The target is an ester cyclase from Nannocystis.

Target sequence: MLRFYEEALNAGREEAFTELLAPDVAYFNPATGTARGPEGVLAAIRGLRAAFPDLRYTVEELIAEGDRVAARFTLRGTHRGPFRGRAATGRTVEIGGSTHYRVAGGKLTEVRVFADFLGLLRQIGVEL

Starting minibinder sequence: SEEVKKIVKYLEERLKGEDPFNEASTLFMMFAQNLSDEEFEEFKKGALEILKEMGFSKFYKALKEQKPGDIIEFQEKLADAKEKELAKRAAQ

Co-folded model of the target and the binder:
Amino acid sequence: MLRFYEEALNAGREEAFTELLAPDVAYFNPATGTARGPEGVLAAIRGLRAAFPDLRYTVEELIAEGDRVAARFTLRGTHRGPFRGRAATGRTVEIGGSTHYRVAGGKLTEVRVFADFLGLLRQIGVEL
Amino acid sequence: SEEVKKIVKYLEERLKGEDPFNEASTLFMMFAQNLSDEEFEEFKKGALEILKEMGFSKFYKALKEQKPGDIIEFQEKLADAKEKELAKRAAQ
Repeated sequence: MLRFYEEALNAGREEAFTELLAPDVAYFNPATGTARGPEGVLAAIRGLRAAFPDLRYTVEELIAEGDRVAARFTLRGTHRGPFRGRAATGRTVEIGGSTHYRVAGGKLTEVRVFADFLGLLRQIGVEL
Repeated sequence: SEEVKKIVKYLEERLKGEDPFNEASTLFMMFAQNLSDEEFEEFKKGALEILKEMGFSKFYKALKEQKPGDIIEFQEKLADAKEKELAKRAAQ
């Protein structure tokens, strides 16, 4: 699990996506929309990194039971590209969240993101 | 509340843009995750009026039927509503 955060999400090593994600992975993230398969997830992550090129997850807590993993994290970045109708502002953002995973055959088969995206929009100056 | 009124206004602005069905599916999920149950019910009332005015009947049904605490099911219902709205538009 920490390899996904360190290599795929933070370091941006795109090969890690096919290594760690199942071919039929289901990805749910309100910031990017839903996606299927490692290529779909990669496209969603590329979109998010275009808006926040220095995006970085810090894992605060990791809990696992059976085939499920939950990671609580802090997400930080700088608003450098368009996001949700807001042009780049140069503002830094910091939000908390959790992502819930299902694992099968050593690979992630489900990824569901729950984070303070309302707070993210407020931090980049959307009036909410 | 004033906070919810701003959120409803933001929704309306995004739905009038170029990709309203994608915006609906992602924003409803974002607000369902981030608003209290009370705030979401207030948001829901304003959002349903917007959806009715814009003729987004499939999103209207999905949002109206949303029950508190059933977020995973809502995600799937929103994806289904998006596909049905696209099919409805294509048939017109």

All structures and binding effects described here are model predictions, and none has been measured.

In round 1, K6F/E76K is strongly disfavored by the calculation relative to the starting design, which serves as the initial reference. Binder Lys6 only grazes target Glu127 and Leu128, whereas binder Glu76, in helix 5, forms a salt bridge with target Arg112. The variant cannot be placed reliably. Charge repulsion is a plausible cause, although neither swap is tested alone.

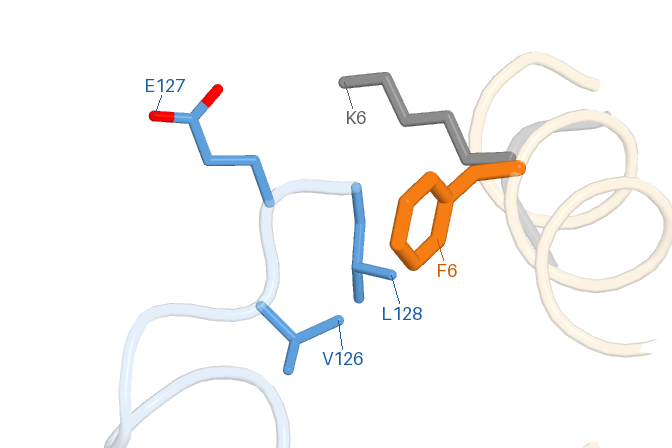
K6F near target Val126, Glu127 and Leu128, with the old side chain in gray, the new one in orange and target residues in blue. These views use one predicted model apiece and draw its polar contacts as dashes; only those that persist from model to model count as bonds in the text.

Round 2, K6H/Q33M, is predicted to diminish binding. Gln33, in binder helix 2, hydrogen-bonds to the backbone of target Val113 and rests against target Phe114. A methionine side chain cannot supply a comparable hydrogen bond, but without a dependable pose this explanation is tentative.

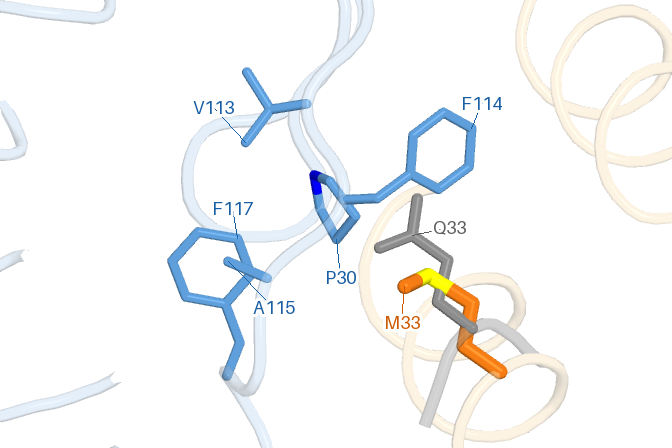
Q33M beside target Val113 and Phe114.

E3P/F31I, in round 3, leaves predicted binding about unchanged. In binder helix 1, Pro3 gives up the salt bridge to target Arg122, and Ile7 loses its packing against target Leu128. In helix 2, Ile31 only brushes target Leu118, which the phenylalanine lay against. These contacts appear dispensable here.

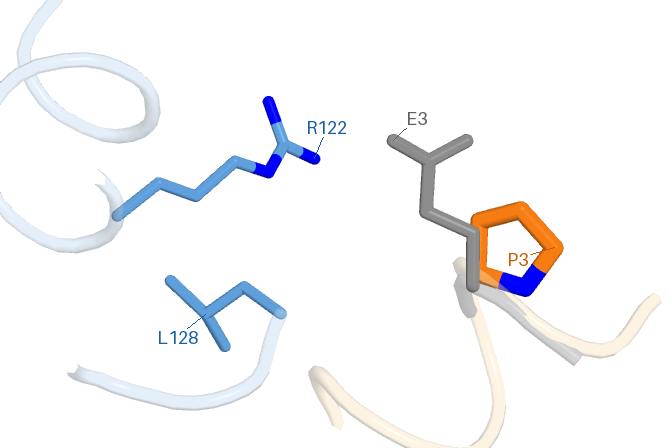
E3P with target Arg122 and Leu128.

Round 4 brings T26S/Q75K, which the calculation strongly disfavors. Binder Thr26 hydrogen-bonds to target Arg84, while binder Gln75 lies against target Phe28 and hydrogen-bonds to target Arg112. No trustworthy pose emerges, possibly because the lysine puts a positive charge beside target Arg112.

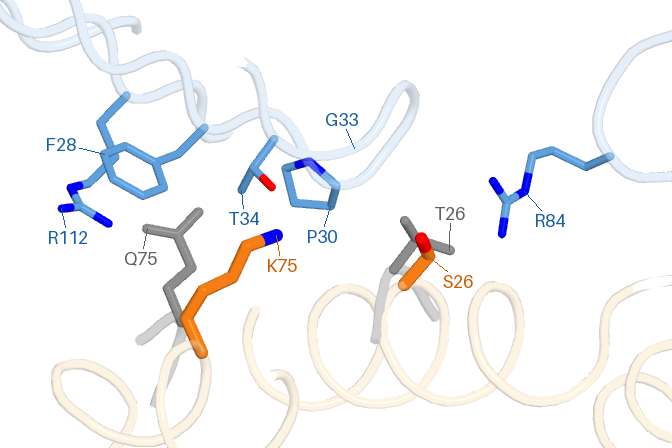
T26S/Q75K among target Phe28, Pro30, Arg84 and Arg112.

In round 5, E23V/F31Y is predicted to diminish binding sharply. Valine cannot keep the salt bridge from Glu23, in binder helix 2, to target Arg84, and tyrosine adds a hydroxyl to a ring that meets the nonpolar target Leu118. Either could be costly, and the variant's placement is uncertain.

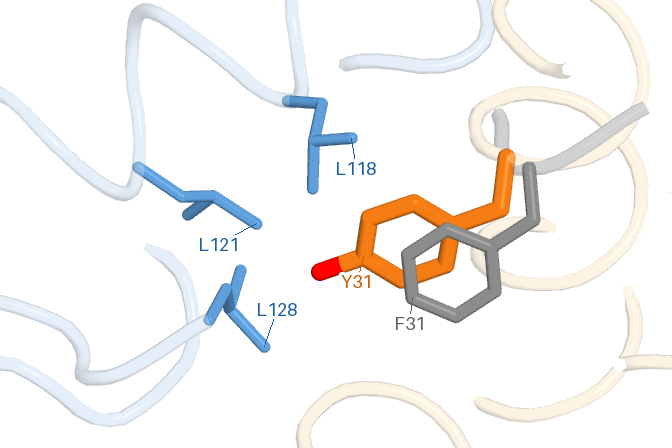
F31Y laid onto the reference pose, near target Leu118, Leu121 and Leu128.

The calculation is essentially indifferent to I72K in round 6. Ile72, in binder helix 5, leans on target Arg112, whereas the lysine engages that residue through a backbone hydrogen bond. Binder Gln75 loses its hydrogen bond to the same arginine, so gain and loss may cancel.

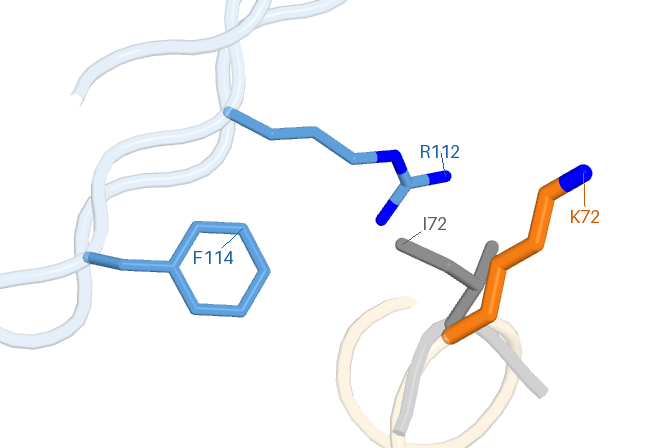
I72K beside target Arg112 and Phe114.

Round 7, E3W/S25D, is predicted to boost binding and becomes the reference. Binder Trp3 trades the salt bridge with target Arg122 for nonpolar contact with target Leu118. In binder helix 2, where Ser25 had no lasting partner, Asp25 hydrogen-bonds to the backbone and side chain of target Thr34. Among other shifts, binder Asn22 gains a hydrogen bond to the backbone of target Thr32, while binder Met30 loses its contact with target Pro30. The benefit cannot be assigned to either swap alone.

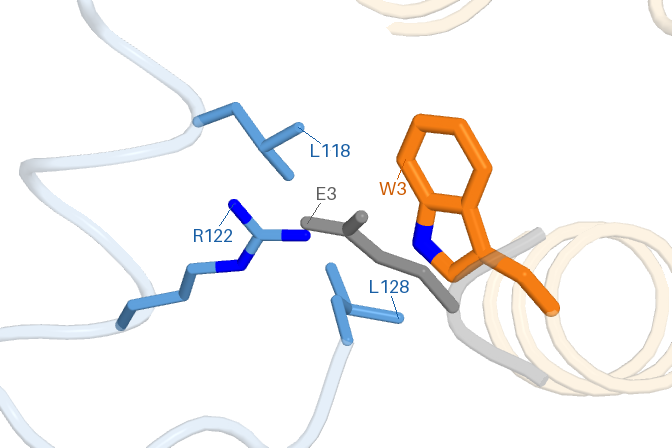
E3W with target Leu118, Arg122 and Leu128.

I7F/F31R, in round 8, is heavily disfavored by the calculation. In the reference, binder Ile7 skims target Leu128 and binder Phe31 sits against it. The variant has no reliable pose, and a charge at this nonpolar patch, crowding by the new ring, or both may be responsible.

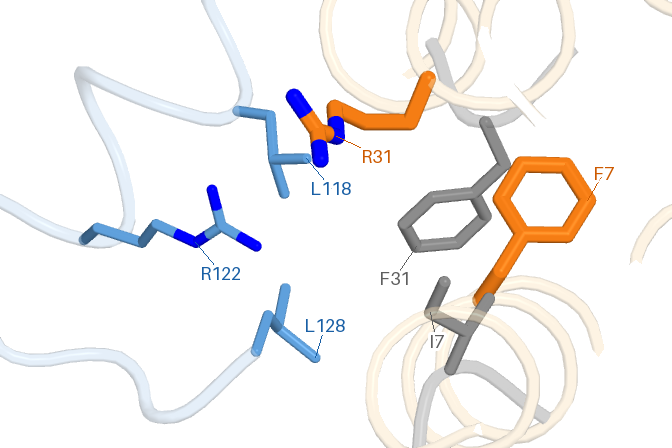
I7F/F31R superimposed on the reference pose, with target Leu118, Arg122 and Leu128.

The calculation disfavors W3Y/N22H in round 9. Binder Tyr3 exchanges contact with target Leu118 for contact with target Leu128 and a hydrogen bond to target Arg122. Binder His22 loses the hydrogen bond to the target Thr32 backbone, and binder Asp25 loses its bonds to target Thr34. These polar losses may outweigh the contacts regained by binder Met30, Phe31 and Gln33.

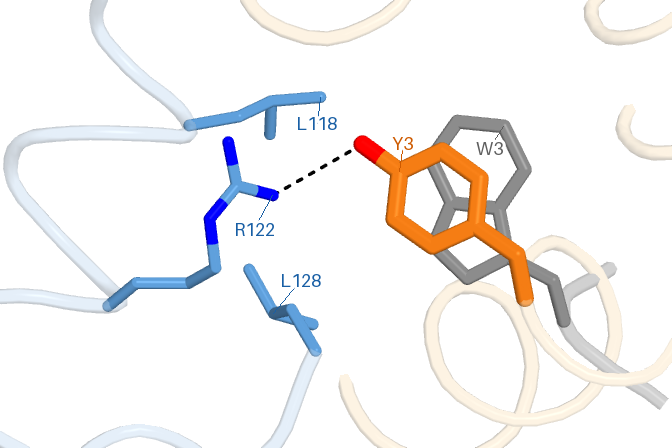
W3Y near target Leu118, Arg122 and Leu128.

In round 10, Y10L alone is predicted to diminish binding greatly. Tyr10, in binder helix 1, hydrogen-bonds to the backbone of target Arg84 and nestles against target Leu121, Val126 and Leu128. Leucine retains only target Leu128, which binder Phe31 now loses. The site seems to need tyrosine's broad ring, its hydroxyl, or both.

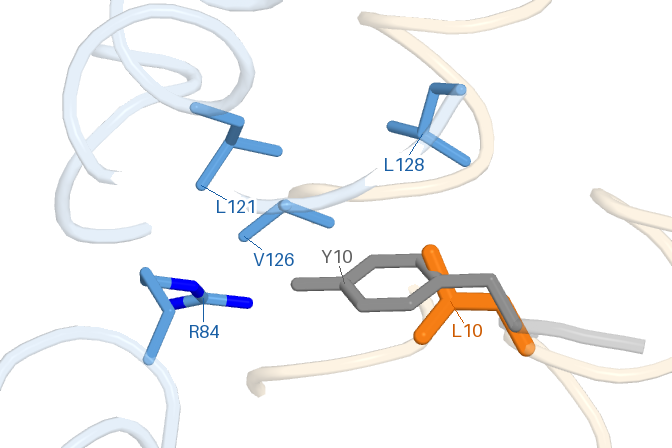
Y10L among target Arg84, Leu121, Val126 and Leu128.

Round 11, R14W/E76Y, is strongly disfavored by the calculation. Arg14, in binder helix 1, lies along target Arg84, and binder Glu76 touches target Phe28 and pairs with target Arg112, despite the like charge of target Glu110 nearby. The variant cannot be positioned with confidence. As in round 1, loss of the salt bridge is a suspect, but the accompanying swap may contribute.

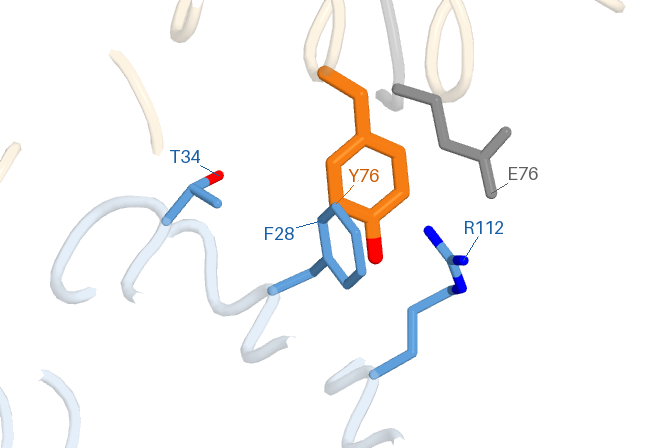
E76Y overlaid on the reference pose, with target Phe28, Thr34 and Arg112.

T26S by itself, in round 12, is favored by the calculation and is carried forward. Like the threonine, binder Ser26 touches target Pro30 and hydrogen-bonds to target Arg84, but it adds hydrogen bonds to the backbone of target Pro30 and Gly33. Binder Met30 also regains target Pro30. Removing the methyl group probably lets the hydroxyl approach the target backbone. This points to Q75K as the liability in round 4, although the background differs.

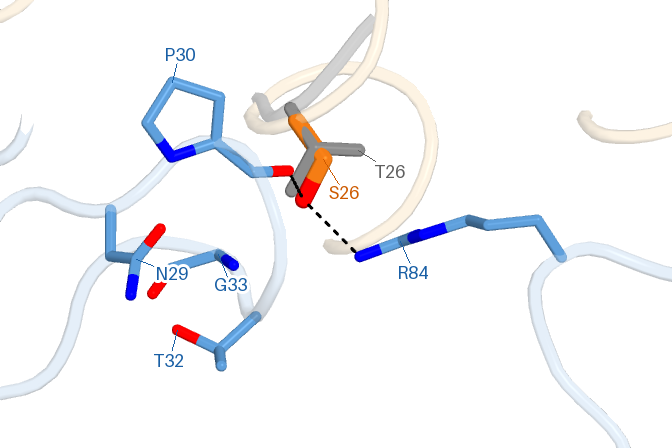
T26S with target Pro30, Gly33 and Arg84.

In round 13, S26E/E83A is predicted to diminish binding severely. Binder Glu26 forms a salt bridge with target Arg84, but binder Glu23 loses its own, and binder Asn22 and Asp25 lose their hydrogen bonds to the target backbone. In binder helix 5, Ala83 gives up only a faint contact with target Arg36. The longer side chain at position 26 may disrupt its neighbors, though its effect is not isolated.

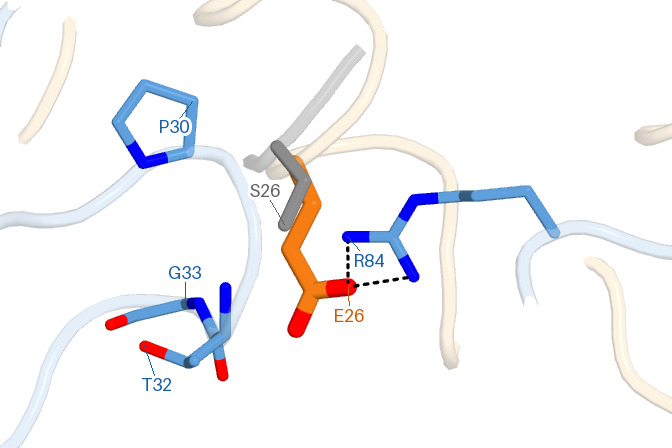
S26E beside target Pro30, Thr32, Gly33 and Arg84.

Round 14, I71V/A79L, is predicted to boost binding, and both helix 5 swaps enter the reference. Binder position 71 scarcely reaches target Phe114 with either side chain. Binder Ala79 meets only target Thr34, whereas Leu79 spreads across target Phe28, Thr34, Ala35 and Arg36. Binder Met29 adds contact with target Gly33 and Thr34, and binder Asn22 bonds to target Arg84, while binder Ser26 loses its bond to target Gly33. Fuller coverage of the target's strands is the likely benefit, but the swaps are not separated.

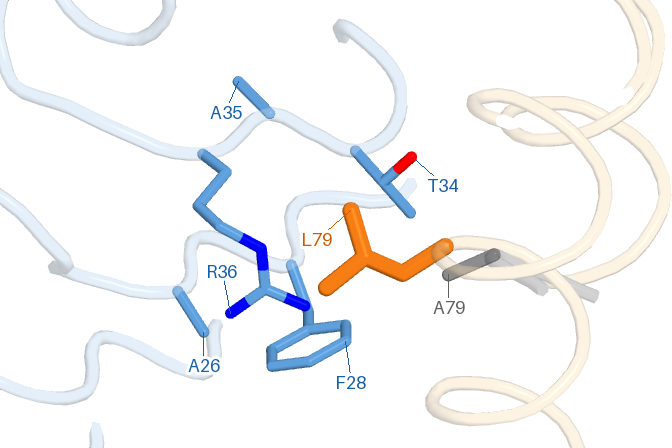
A79L with target Phe28, Thr34, Ala35 and Arg36.

E76D/L79M, in round 15, makes little difference to predicted binding and is not retained. Binder Asp76 keeps the salt bridge to target Arg112, while losing both the contact with target Phe28 and the close approach to target Glu110. Binder Met79 covers much the same surface as leucine, reaching target Ala26 instead of Ala35. Preserving the charge and the nonpolar bulk appears sufficient.

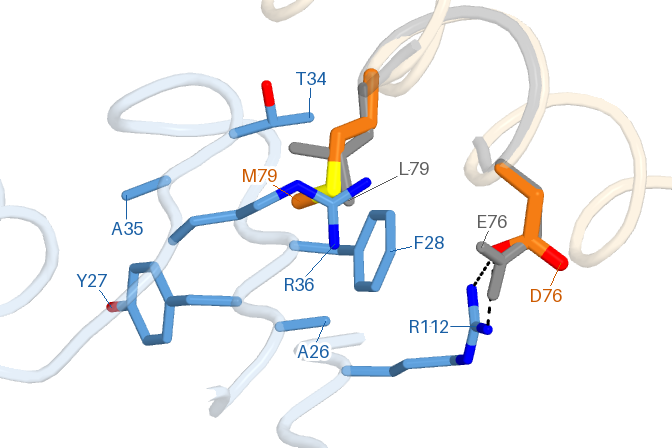
E76D/L79M among target Ala26, Phe28, Thr34, Arg36 and Arg112.

In round 16, the calculation disfavors N22K/N34D. Binder Lys22 lacks the asparagine's hydrogen bonds to target Thr32 and Arg84, and the salt bridge from binder Glu23 to that arginine disappears. Binder position 34, in helix 2, touches target Leu118 before and after. The disturbed polar network may explain the result, though a new charge beside the target leucine could also matter.

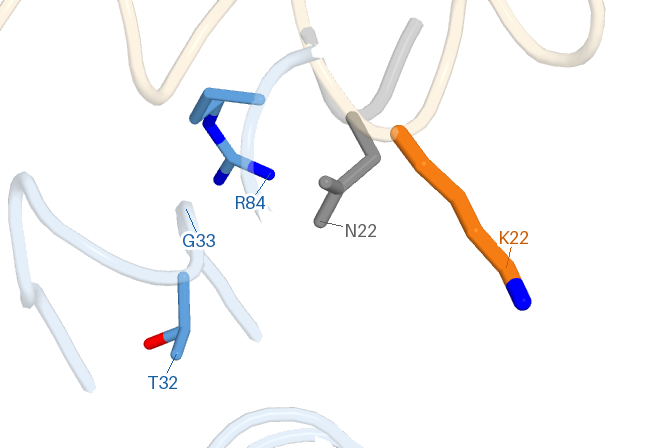
N22K near target Thr32, Gly33 and Arg84.

Round 17, M29W/E83Q, is predicted to diminish binding greatly. Met29, in binder helix 2, spans target Phe28, Asn29, Pro30, Gly33 and Thr34. Tryptophan leaves target Gly33 and Thr34 for Val113 and Phe114, while binder Asn22 loses its hydrogen bonds and binder Met30 loses target Pro30. Binder Gln83 also forfeits the salt bridge that Glu83 makes with target Arg36 in this reference. Added bulk and lost charge are both plausible causes.

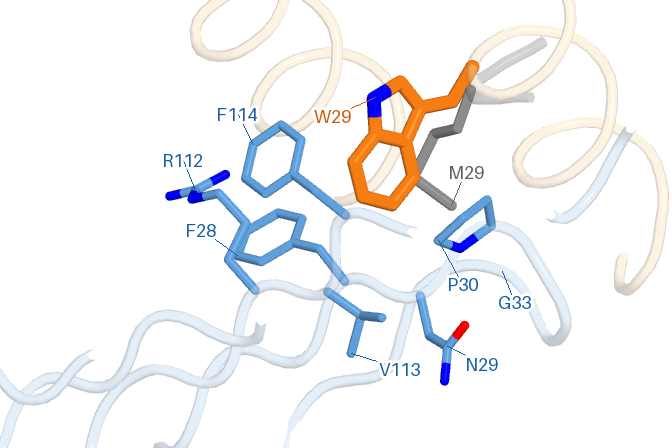
M29W with target Phe28, Pro30, Gly33, Val113 and Phe114.

The best design is the reference from round 14. It carries E3W/S25D/T26S/I71V/A79L, is strongly favored by the calculation over the start, and has a confidently predicted interface.

Final sequence: SEWVKKIVKYLEERLKGEDPFNEADSLFMMFAQNLSDEEFEEFKKGALEILKEMGFSKFYKALKEQKPGDVIEFQEKLLDAKEKELAKRAAQ

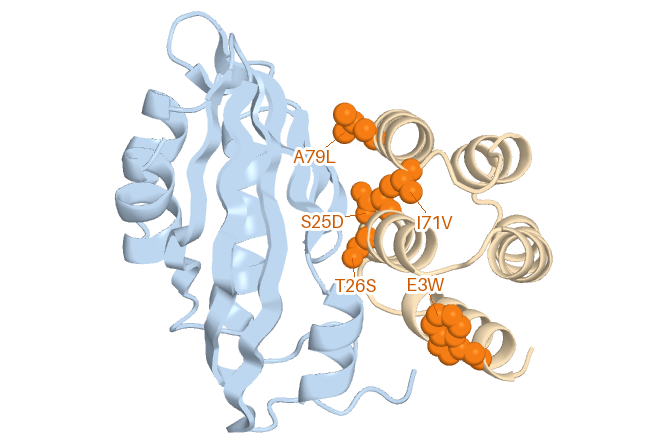
The final complex, with the target in pale blue, the binder in pale orange and side chains that differ from the start as orange spheres.

Against this target, the predictions favor a binder that combines nonpolar coverage with closely fitted polar contacts. Binder Trp3, Tyr10, Met30 and Phe31 cover the patch formed by target Phe117, Leu118, Leu121, Val126 and Leu128, with the clearest evidence for tyrosine at position 10. Binder helix 2 does best with compact polar residues, Asn22, Asp25 and Ser26, bonded to the target backbone between Pro30 and Thr34, and with Glu23 paired to target Arg84. Flexible nonpolar side chains suit the surface around target Phe28 and Thr34: methionine at binder position 29, and leucine or methionine at 79. Acidic residues at binder positions 76 and 83 complement target Arg112 and Arg36.

The predictions argue against replacing binder Tyr10 with leucine. With less certainty, because the evidence comes from paired swaps, they also disfavor removing the acids at binder positions 23, 76 and 83, adding positive charge at 22, 31 or 75, and placing bulkier side chains at 22, 26 or 29.